Interviewer: The target is a YCII-related domain-containing protein: MASAAAAPPPTKYFLLEYKYVPDILEKRGPFRAAHIEGAKKQAEAGKMVLGGAFGESPEGALFVFRDTTAEEVEKFVQADPYVQNGLVPSWKIKPYAVVVGPHA

The starting antibody Fv, numbered sequentially along each chain, is: VH: EVQLVESGGGLVQPGGSLRLSCAASGFTISFRFIHWVRQSPGKGLEWVARIYPSNGNARYADSVKGRFTISADTSKNTAYLQMNSLRAEDTAIYYCSRFPSNRNDSDDYWGQGTLVTVSS VL: DIQMTQSPILLSASVGDRVTITCRASQDIYDVLAWYQQRTNGSPRLLIYSASSLYSGVPSRFSGSRSGTDFTLTISSLQPEDIADYYCQQGYGLLYTFGAGTKVEIK

This is the structural model for those sequences.
């Protein structure tokens, strides 16, 4: 069976990972609504396909961006009230290759 | 080309005030952290303050808290450092910078610095 | 109140030598550490970010590593243009601290 004709350029995805301070639940209250609103704006623009917290406390957050650039993800990070107020002491932005699942 | 140009340094007596300017070109400062970092003559670097210009969110080193104010005028693409109650230990070259978050590859830009001398 | 203890204060070495500069953080800062170079009469220049990532345009003889709260800058083969002061900088929680600096000289 012939595999496929040349595919269109792949959708560019980026993974954004936050690490939270240990006491994030105690500290996030004043900033959480604006933080979530920022993520919702990215989702409404078609730029964020998944965003959520991980770990029990939680330990951090993971966001999957699409159709964007590392520079635009960095703008999202620097605008984030969680970041601006020291709740996210570390983050990483990485190109993300989607191989399986409904977004492949 | 991205440039940051500091101005406003000079000689001032203890207890005096001085305002430094950081004029940016080649990018819009509104959505990037802008920093002030100082270096005492013959000594190392010390971070002073940073601002997110579009909303004015600011953080300060303990050594300057209550005496220095960082601000920005996005319509002029310029950040400022208002320095009050100056002390001899504030004598330094003051740099403005858009340096990376230390967490990803981003552009690193520094001005050439402006000298502030606090002396009787 | 994160302190960065940098050593040595002065490093004299020959062209071609492997040199190592260290910084120790007073608490866990994860990999939120950068290394800067400053030549005489120049502004600081980023070499390494995120503890071990080489900044764009920096020669590959520069490298960074982390073991817990200990961080290392290595120059694999010292060149004459590497005469400069070197600083580590932590950025954990958006409150920044520089190490005291290391002056690198050629013998």
């Amino acid at each position: 069976m012939a595999s496929a004709a040349a595919a269109p350029p792949p959708t560019k995805y980026f993974l954004l990972e936050y690490k939270y301070v240990p006491d994030i639940l105690e500290k996030r209250g004043p900033f959480r609504a604006a933080h979530i609103e920022g993520a919702k704006k990215q989702a409404e623009a078609g730029k964020m396909v998944l965003g959520g917290a991980f770990g029990e406390s939680p330990e951090g957050a993971l966001f999957v961006f699409r159709d964007t650039t590392a520079e635009e993800v960095e703008k999202f990070v620097q605008a984030d009230p969680y970041v601006q107020n020291g709740l996210v002491p570390s983050w990483k932005i990485k190109p993300y290759a989607v191989v399986v699942g409904p977004h492949a | 080309e991205v440039q940051l140009v500091e101005s406003g340094g000079g000689l001032v007596q203890p207890g005096g005030s001085l305002r430094l300017s950081c004029a940016a070109s080649g990018f819009t400062i509104s959505f990037r952290f802008i920093h002030w970092v100082r270096q005492s003559p013959g000594k190392g670097l010390e971070w002073v303050a940073r601002i997110y210009p579009s909303n004015g969110n600011a953080r300060y080193a303990d050594s300057v808290k209550g005496r220095f104010t960082i601000s920005a005028d996005t319509s002029k693409n310029t950040a400022y450092l208002q320095m009050n109650s100056l002390r001899a230990e504030d004598t330094a070259i003051y740099y403005c910078s858009r340096f990376p978050s230390n967490r990803n590859d981003s552009d690193d830009y520094w001005g050439q610095g402006t000298l502030v001398t606090v002396s009787s | 109140d994160i302190q960065m203890t940098q050593s040595p204060i002065l490093l004299s070495a020959s062209v071609g030598d492997r040199v190592t500069i260290t910084c120790r953080a007073s608490q866990d800062i994860y990999d939120v550490l950068a290394w800067y170079q400053q030549r005489t009469n120049g502004s600081p220049r980023l070499l390494i970010y995120s503890a071990s990532s080489l900044y764009s345009g920096v020669p590959s003889r520069f490298s960074g590593s982390r073991s817990g709260t200990d961080f290392t800058l290595t120059i694999s083969s010292l060149q004459p243009e590497d005469i400069a002061d070197y600083y580590c900088q932590q950025g954990y929680g958006l409150l920044y601290t520089f190490g005291a600096g290391t002056k690198v000289e050629i013998k």

Designer: All structures and binding outcomes here are computed, with no experiments behind them.

Interviewer: Is binding preserved in the light-chain G93L mutant?

Designer: No, it's predicted to fall. Glycine just grazes target G86 and P89, whereas leucine meets target K27 in a shifted pose. New hydrogen bonds form, but those from heavy-chain F33 and R50 break. The original fit probably lacks room for leucine.

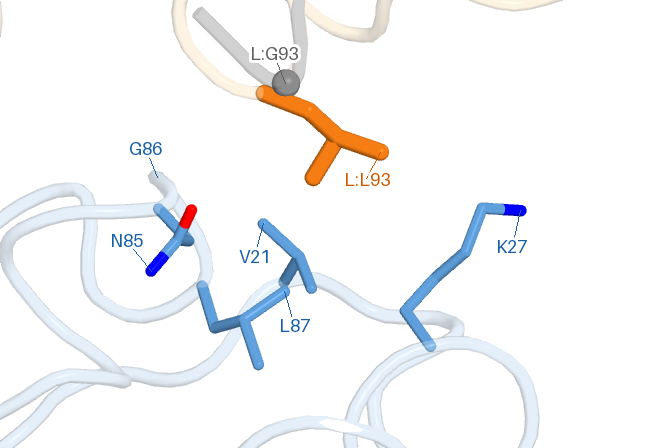
Light-chain G93L near target K27, N85 and G86, with the old side chain gray, the new orange and target residues blue. Dashes in these pictures mark polar contacts in a single prediction; some don't hold up in repeat predictions, and the text doesn't count them.

Interviewer: How's binding affected by heavy-chain P100G with D105S?

Designer: Positively, in the prediction, making this the baseline. Neither original residue holds a steady target contact. Now S105 hydrogen-bonds to target E74 and rests against W91, G100 brushes the surface, and neighbouring heavy-chain S101 and N102 gain hydrogen bonds. Freeing CDR-H3 and removing a negative charge near E74 could both help, but their contributions can't be separated.

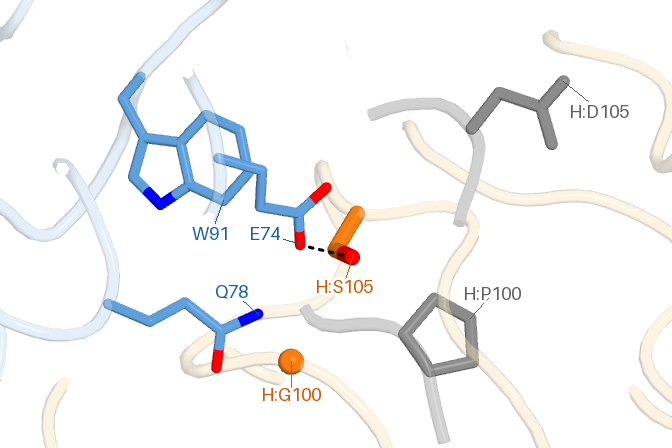
Heavy-chain P100G and D105S with target E74, Q78 and W91.

Interviewer: Is it true that heavy-chain R32V with Y52R would leave binding unaffected?

Designer: No, predicted binding drops sharply. In the baseline, R32 forms a salt bridge with target E71, and Y52 lies against target Q78, A79 and Q84. The mutant can't be placed reliably, so its contacts are unknown and neither change takes the blame alone.

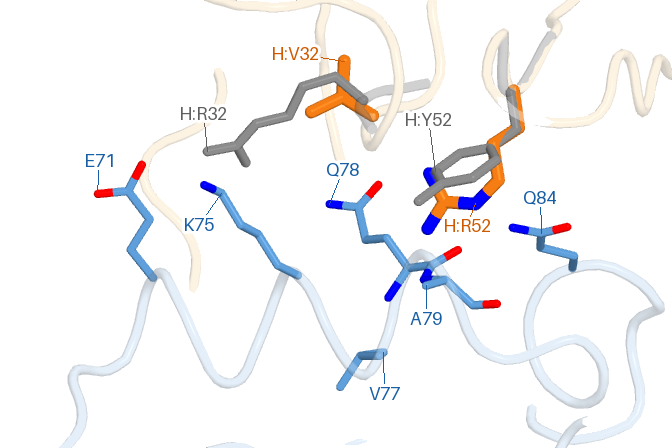
Heavy-chain R32V and Y52R overlaid on the baseline pose, near target E71, Q78, A79 and Q84.

Interviewer: What would you expect from heavy-chain G100D?

Designer: Expect much weaker binding. Aspartate reaches target W91, but puts negative charge beside target E74, which glycine only skims. Repulsion plausibly explains why CDR-H3 loses hydrogen bonds to target S90 and W91.

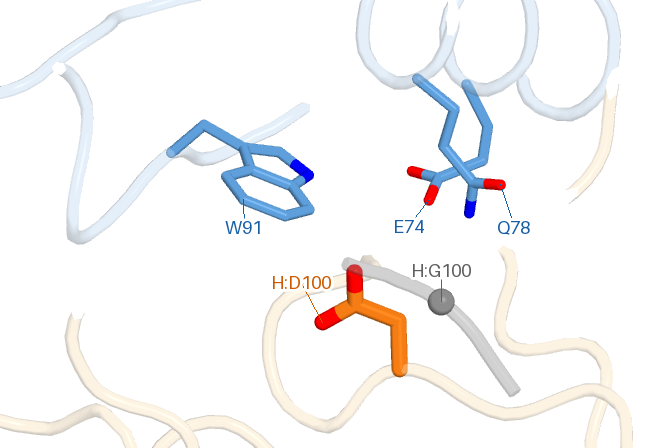
Heavy-chain G100D with target E74, Q78 and W91.

Interviewer: Does light-chain Y30Q impair binding?

Designer: No, predicted binding is left about the same, and the baseline keeps tyrosine. Its ring leans on target K19, while glutamine hardly reaches K19 or S90, suggesting that this packing contributes little.

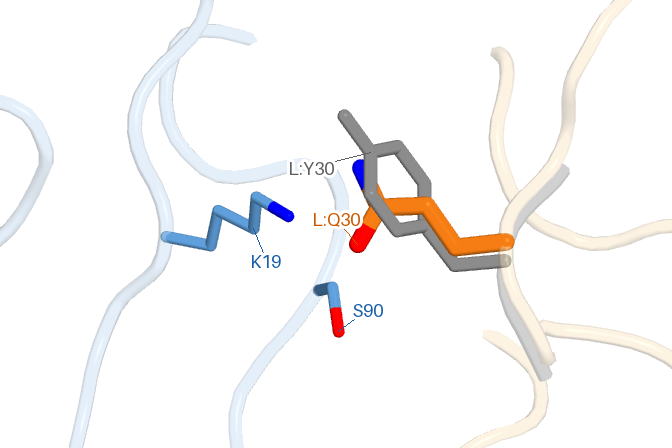
Light-chain Y30Q with target K19 and S90.

Interviewer: Is binding preserved in the heavy-chain F33E mutant?

Designer: No, modelled binding is reduced. Phenylalanine sits against target Q78 and Q84, while glutamate keeps only a glancing contact with Q78. Heavy-chain Y52 also loses packing, and heavy-chain R32 switches from target E71 to E74. The ring seems to seat this whole region.

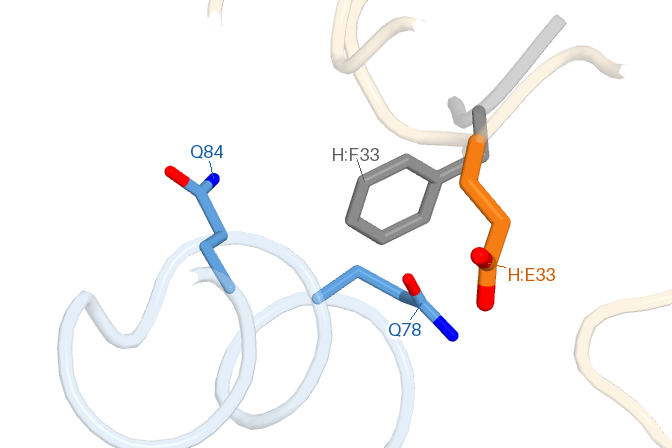
Heavy-chain F33E with target Q78 and Q84.

Interviewer: How's binding affected by heavy-chain Y52F?

Designer: Negatively, by prediction. Both rings cover target Q78, A79 and Q84, so local contacts don't explain why the hydroxyl matters. Heavy-chain R59 does lose its hydrogen bond to target N85, so the cost may be indirect.

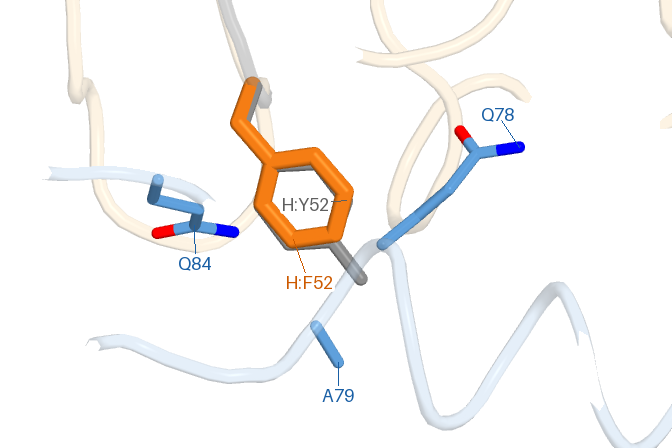
Heavy-chain Y52F with target Q78, A79 and Q84.

Interviewer: Is it true that heavy-chain G100Y would leave binding unaffected?

Designer: No, computed binding falls steeply. Glycine's faint contacts disappear, tyrosine finds no lasting partner, and the pose moves, breaking CDR-H3 hydrogen bonds to target S90 and W91. Aspartate costs the same bonds, so limited space or a need for backbone flexibility may matter beyond charge.

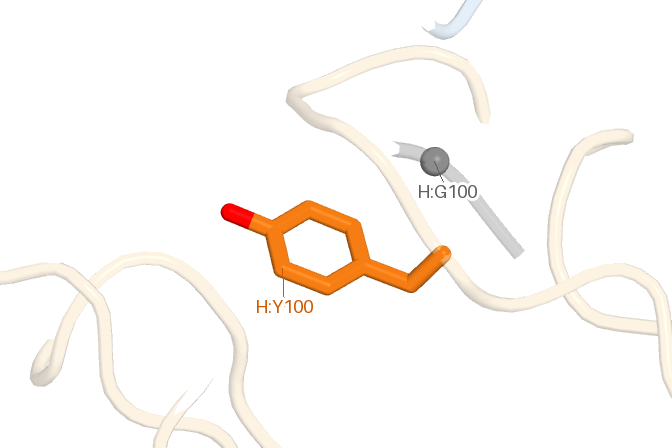
Heavy-chain G100Y, with no target residue close enough to draw.

Interviewer: What would you expect from heavy-chain R59K?

Designer: Expect weaker binding, likely. Arginine hydrogen-bonds to target N85 and the Q84 backbone, whereas lysine merely brushes Q84. Some contacts appear elsewhere, but CDR-H3 loses hydrogen bonds. With the charge unchanged, arginine's reach and branched hydrogen-bonding head are probably what count.

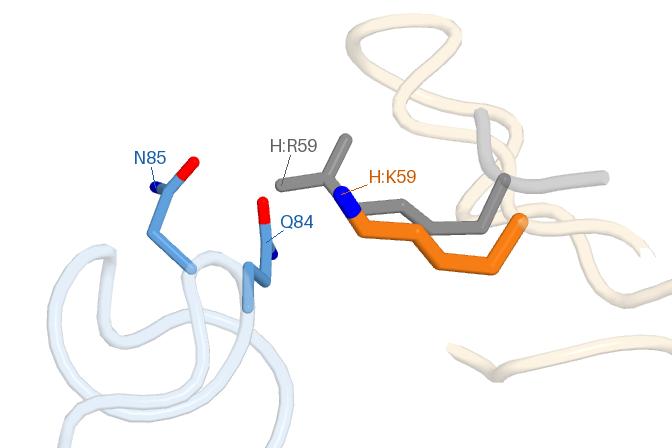
Heavy-chain R59K with target Q84 and N85.

Interviewer: Does light-chain L94H impair binding?

Designer: Yes, predicted binding is impaired. Leucine nestles against target N85 and G86. Histidine makes no consistent contact, and heavy-chain S101 loses its hydrogen bond to target W91. A flat, more polar ring apparently fits this spot less well.

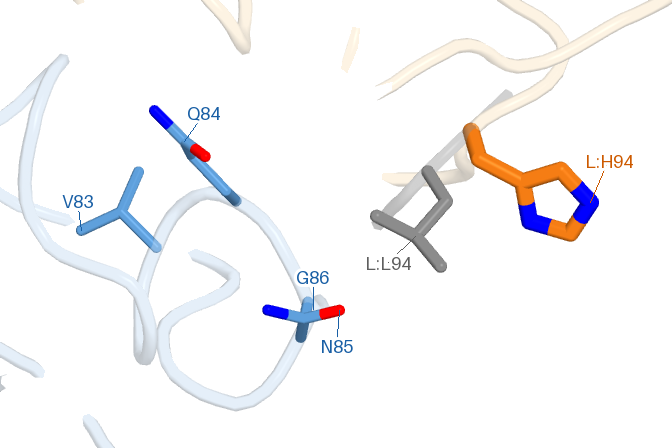
Light-chain L94H with target V83, Q84, N85 and G86.

Interviewer: Is binding preserved with heavy-chain N57R and S101D?

Designer: No, it's predicted to be greatly reduced. In the baseline, N57 skims target Q84 and N85, and S101 hydrogen-bonds to target W91. Adding an acid to CDR-H3 might repel target E74, but no trustworthy pose emerges, and either change could be responsible.

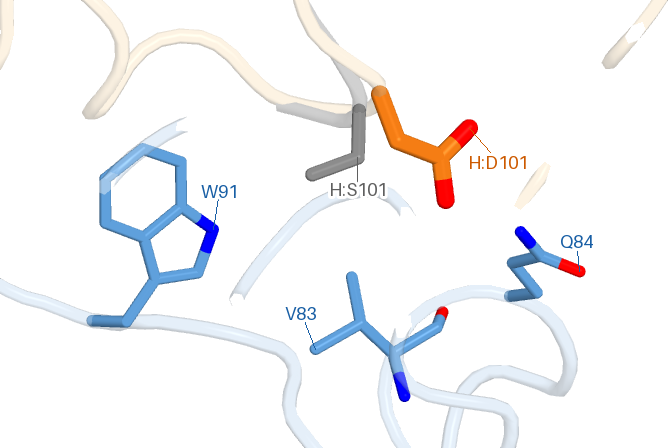
Heavy-chain S101D with target V83, Q84 and W91.

Interviewer: How's binding affected by heavy-chain F31D?

Designer: Positively, as modelled, and the change joins the baseline. Phenylalanine has no stable target partner, whereas aspartate presses against target K75 and forms a salt bridge with it. Heavy-chain R32 now also contacts K75, and heavy-chain F33 regains a backbone hydrogen bond to target Q78. The charge pair probably anchors CDR-H1 on this helix.

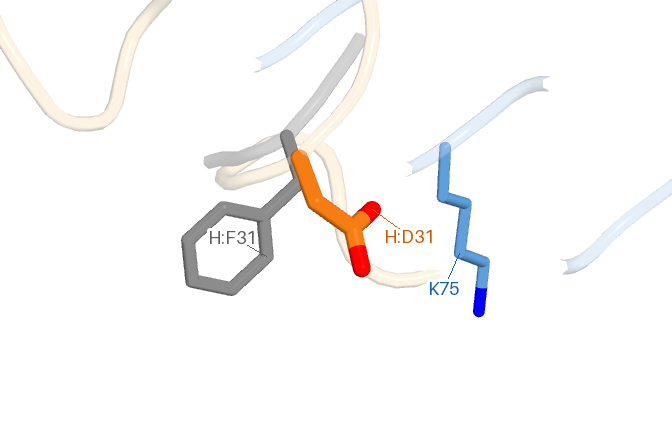
Heavy-chain F31D with target K75.

Interviewer: Is it true that heavy-chain F33Y with light-chain D31W would leave binding unaffected?

Designer: No, a large drop is predicted. Tyrosine retains the ring contacts with target Q78 and Q84, while tryptophan replaces the salt bridge to target K92 with packing alone. CDR-H1 packing against target K75 also disappears. The lost charge pair is a plausible cause, but this mutant doesn't isolate it.

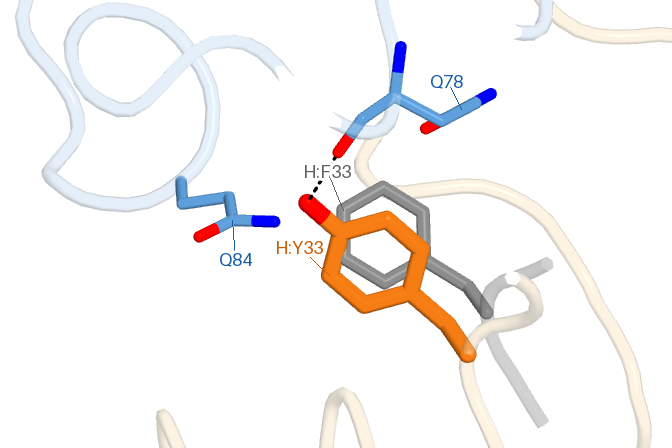
Heavy-chain F33Y with target Q78 and Q84.

Interviewer: What would you expect from heavy-chain R32Y?

Designer: Expect roughly unchanged binding, so arginine stays. Tyrosine trades the salt bridge with target E71 for a hydrogen bond and still lies along target K75. Reach and a polar tip seem sufficient here.

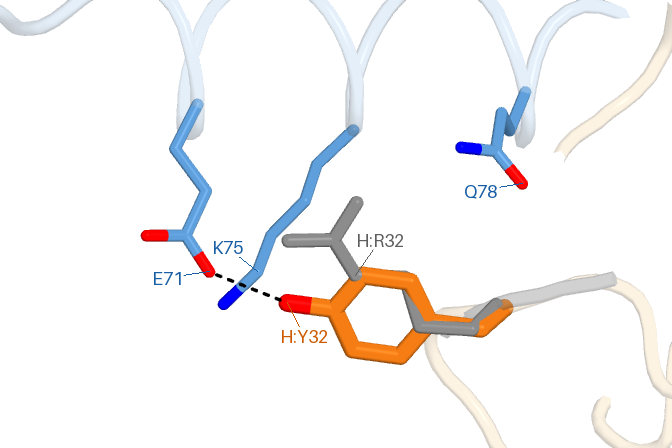
Heavy-chain R32Y with target E71, K75 and Q78.

Interviewer: Does light-chain Y30D impair binding?

Designer: No, it improves predicted binding and enters the baseline. Where tyrosine simply rests on target K19, aspartate forms a salt bridge with it, and also touches and hydrogen-bonds to target S90. Meanwhile, heavy-chain S101 gains a backbone hydrogen bond to target E74 as heavy-chain S105 lets go. Since glutamine brings no gain here, the negative charge is the likely advantage.

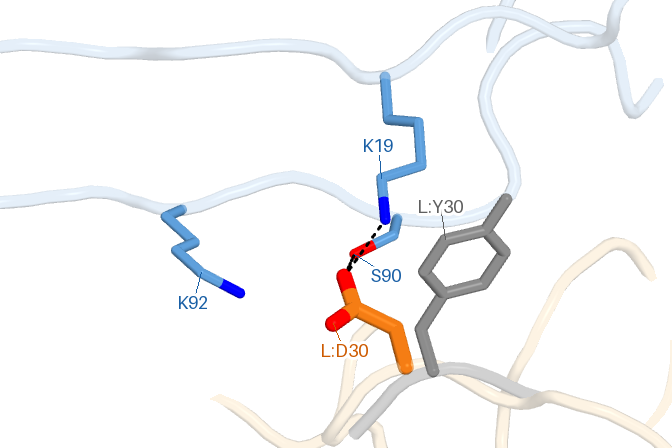
Light-chain Y30D with target K19, S90 and K92.

Interviewer: Which design comes out best overall?

Designer: The one carrying heavy-chain F31D, P100G and D105S plus light-chain Y30D. It has a confidently modelled interface and is predicted to bind far better than the start: VH: EVQLVESGGGLVQPGGSLRLSCAASGFTISDRFIHWVRQSPGKGLEWVARIYPSNGNARYADSVKGRFTISADTSKNTAYLQMNSLRAEDTAIYYCSRFGSNRNSSDDYWGQGTLVTVSS VL: DIQMTQSPILLSASVGDRVTITCRASQDIDDVLAWYQQRTNGSPRLLIYSASSLYSGVPSRFSGSRSGTDFTLTISSLQPEDIADYYCQQGYGLLYTFGAGTKVEIK

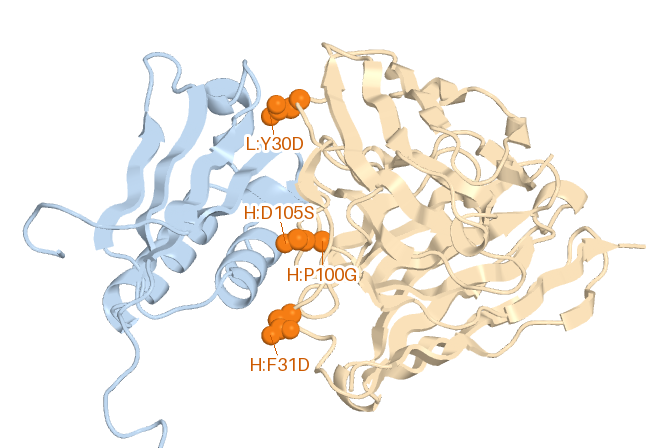
The final complex, with the target pale blue, the binder pale orange and changed side chains as orange spheres.

Interviewer: What does this target want from a binder?

Designer: The predictions favor acids facing its lysines: heavy-chain D31 at target K75, light-chain D30 at target K19 and, less certainly, light-chain D31 at target K92. Around target Q78, Q84 and N85, they favor the rings of heavy-chain F33 and Y52, hydrogen bonds from heavy-chain R59, and aliphatic packing from light-chain L94. Heavy-chain position 32 accepts arginine or tyrosine opposite target E71.

Near target E74 and W91, they favor small, uncharged CDR-H3 residues, as in heavy-chain G100, S101 and S105. They argue against acids in that stretch, and against bulk at heavy-chain 100 or light-chain 93. Even conservative swaps deserve caution, since heavy-chain Y52F and R59K both weaken predicted binding.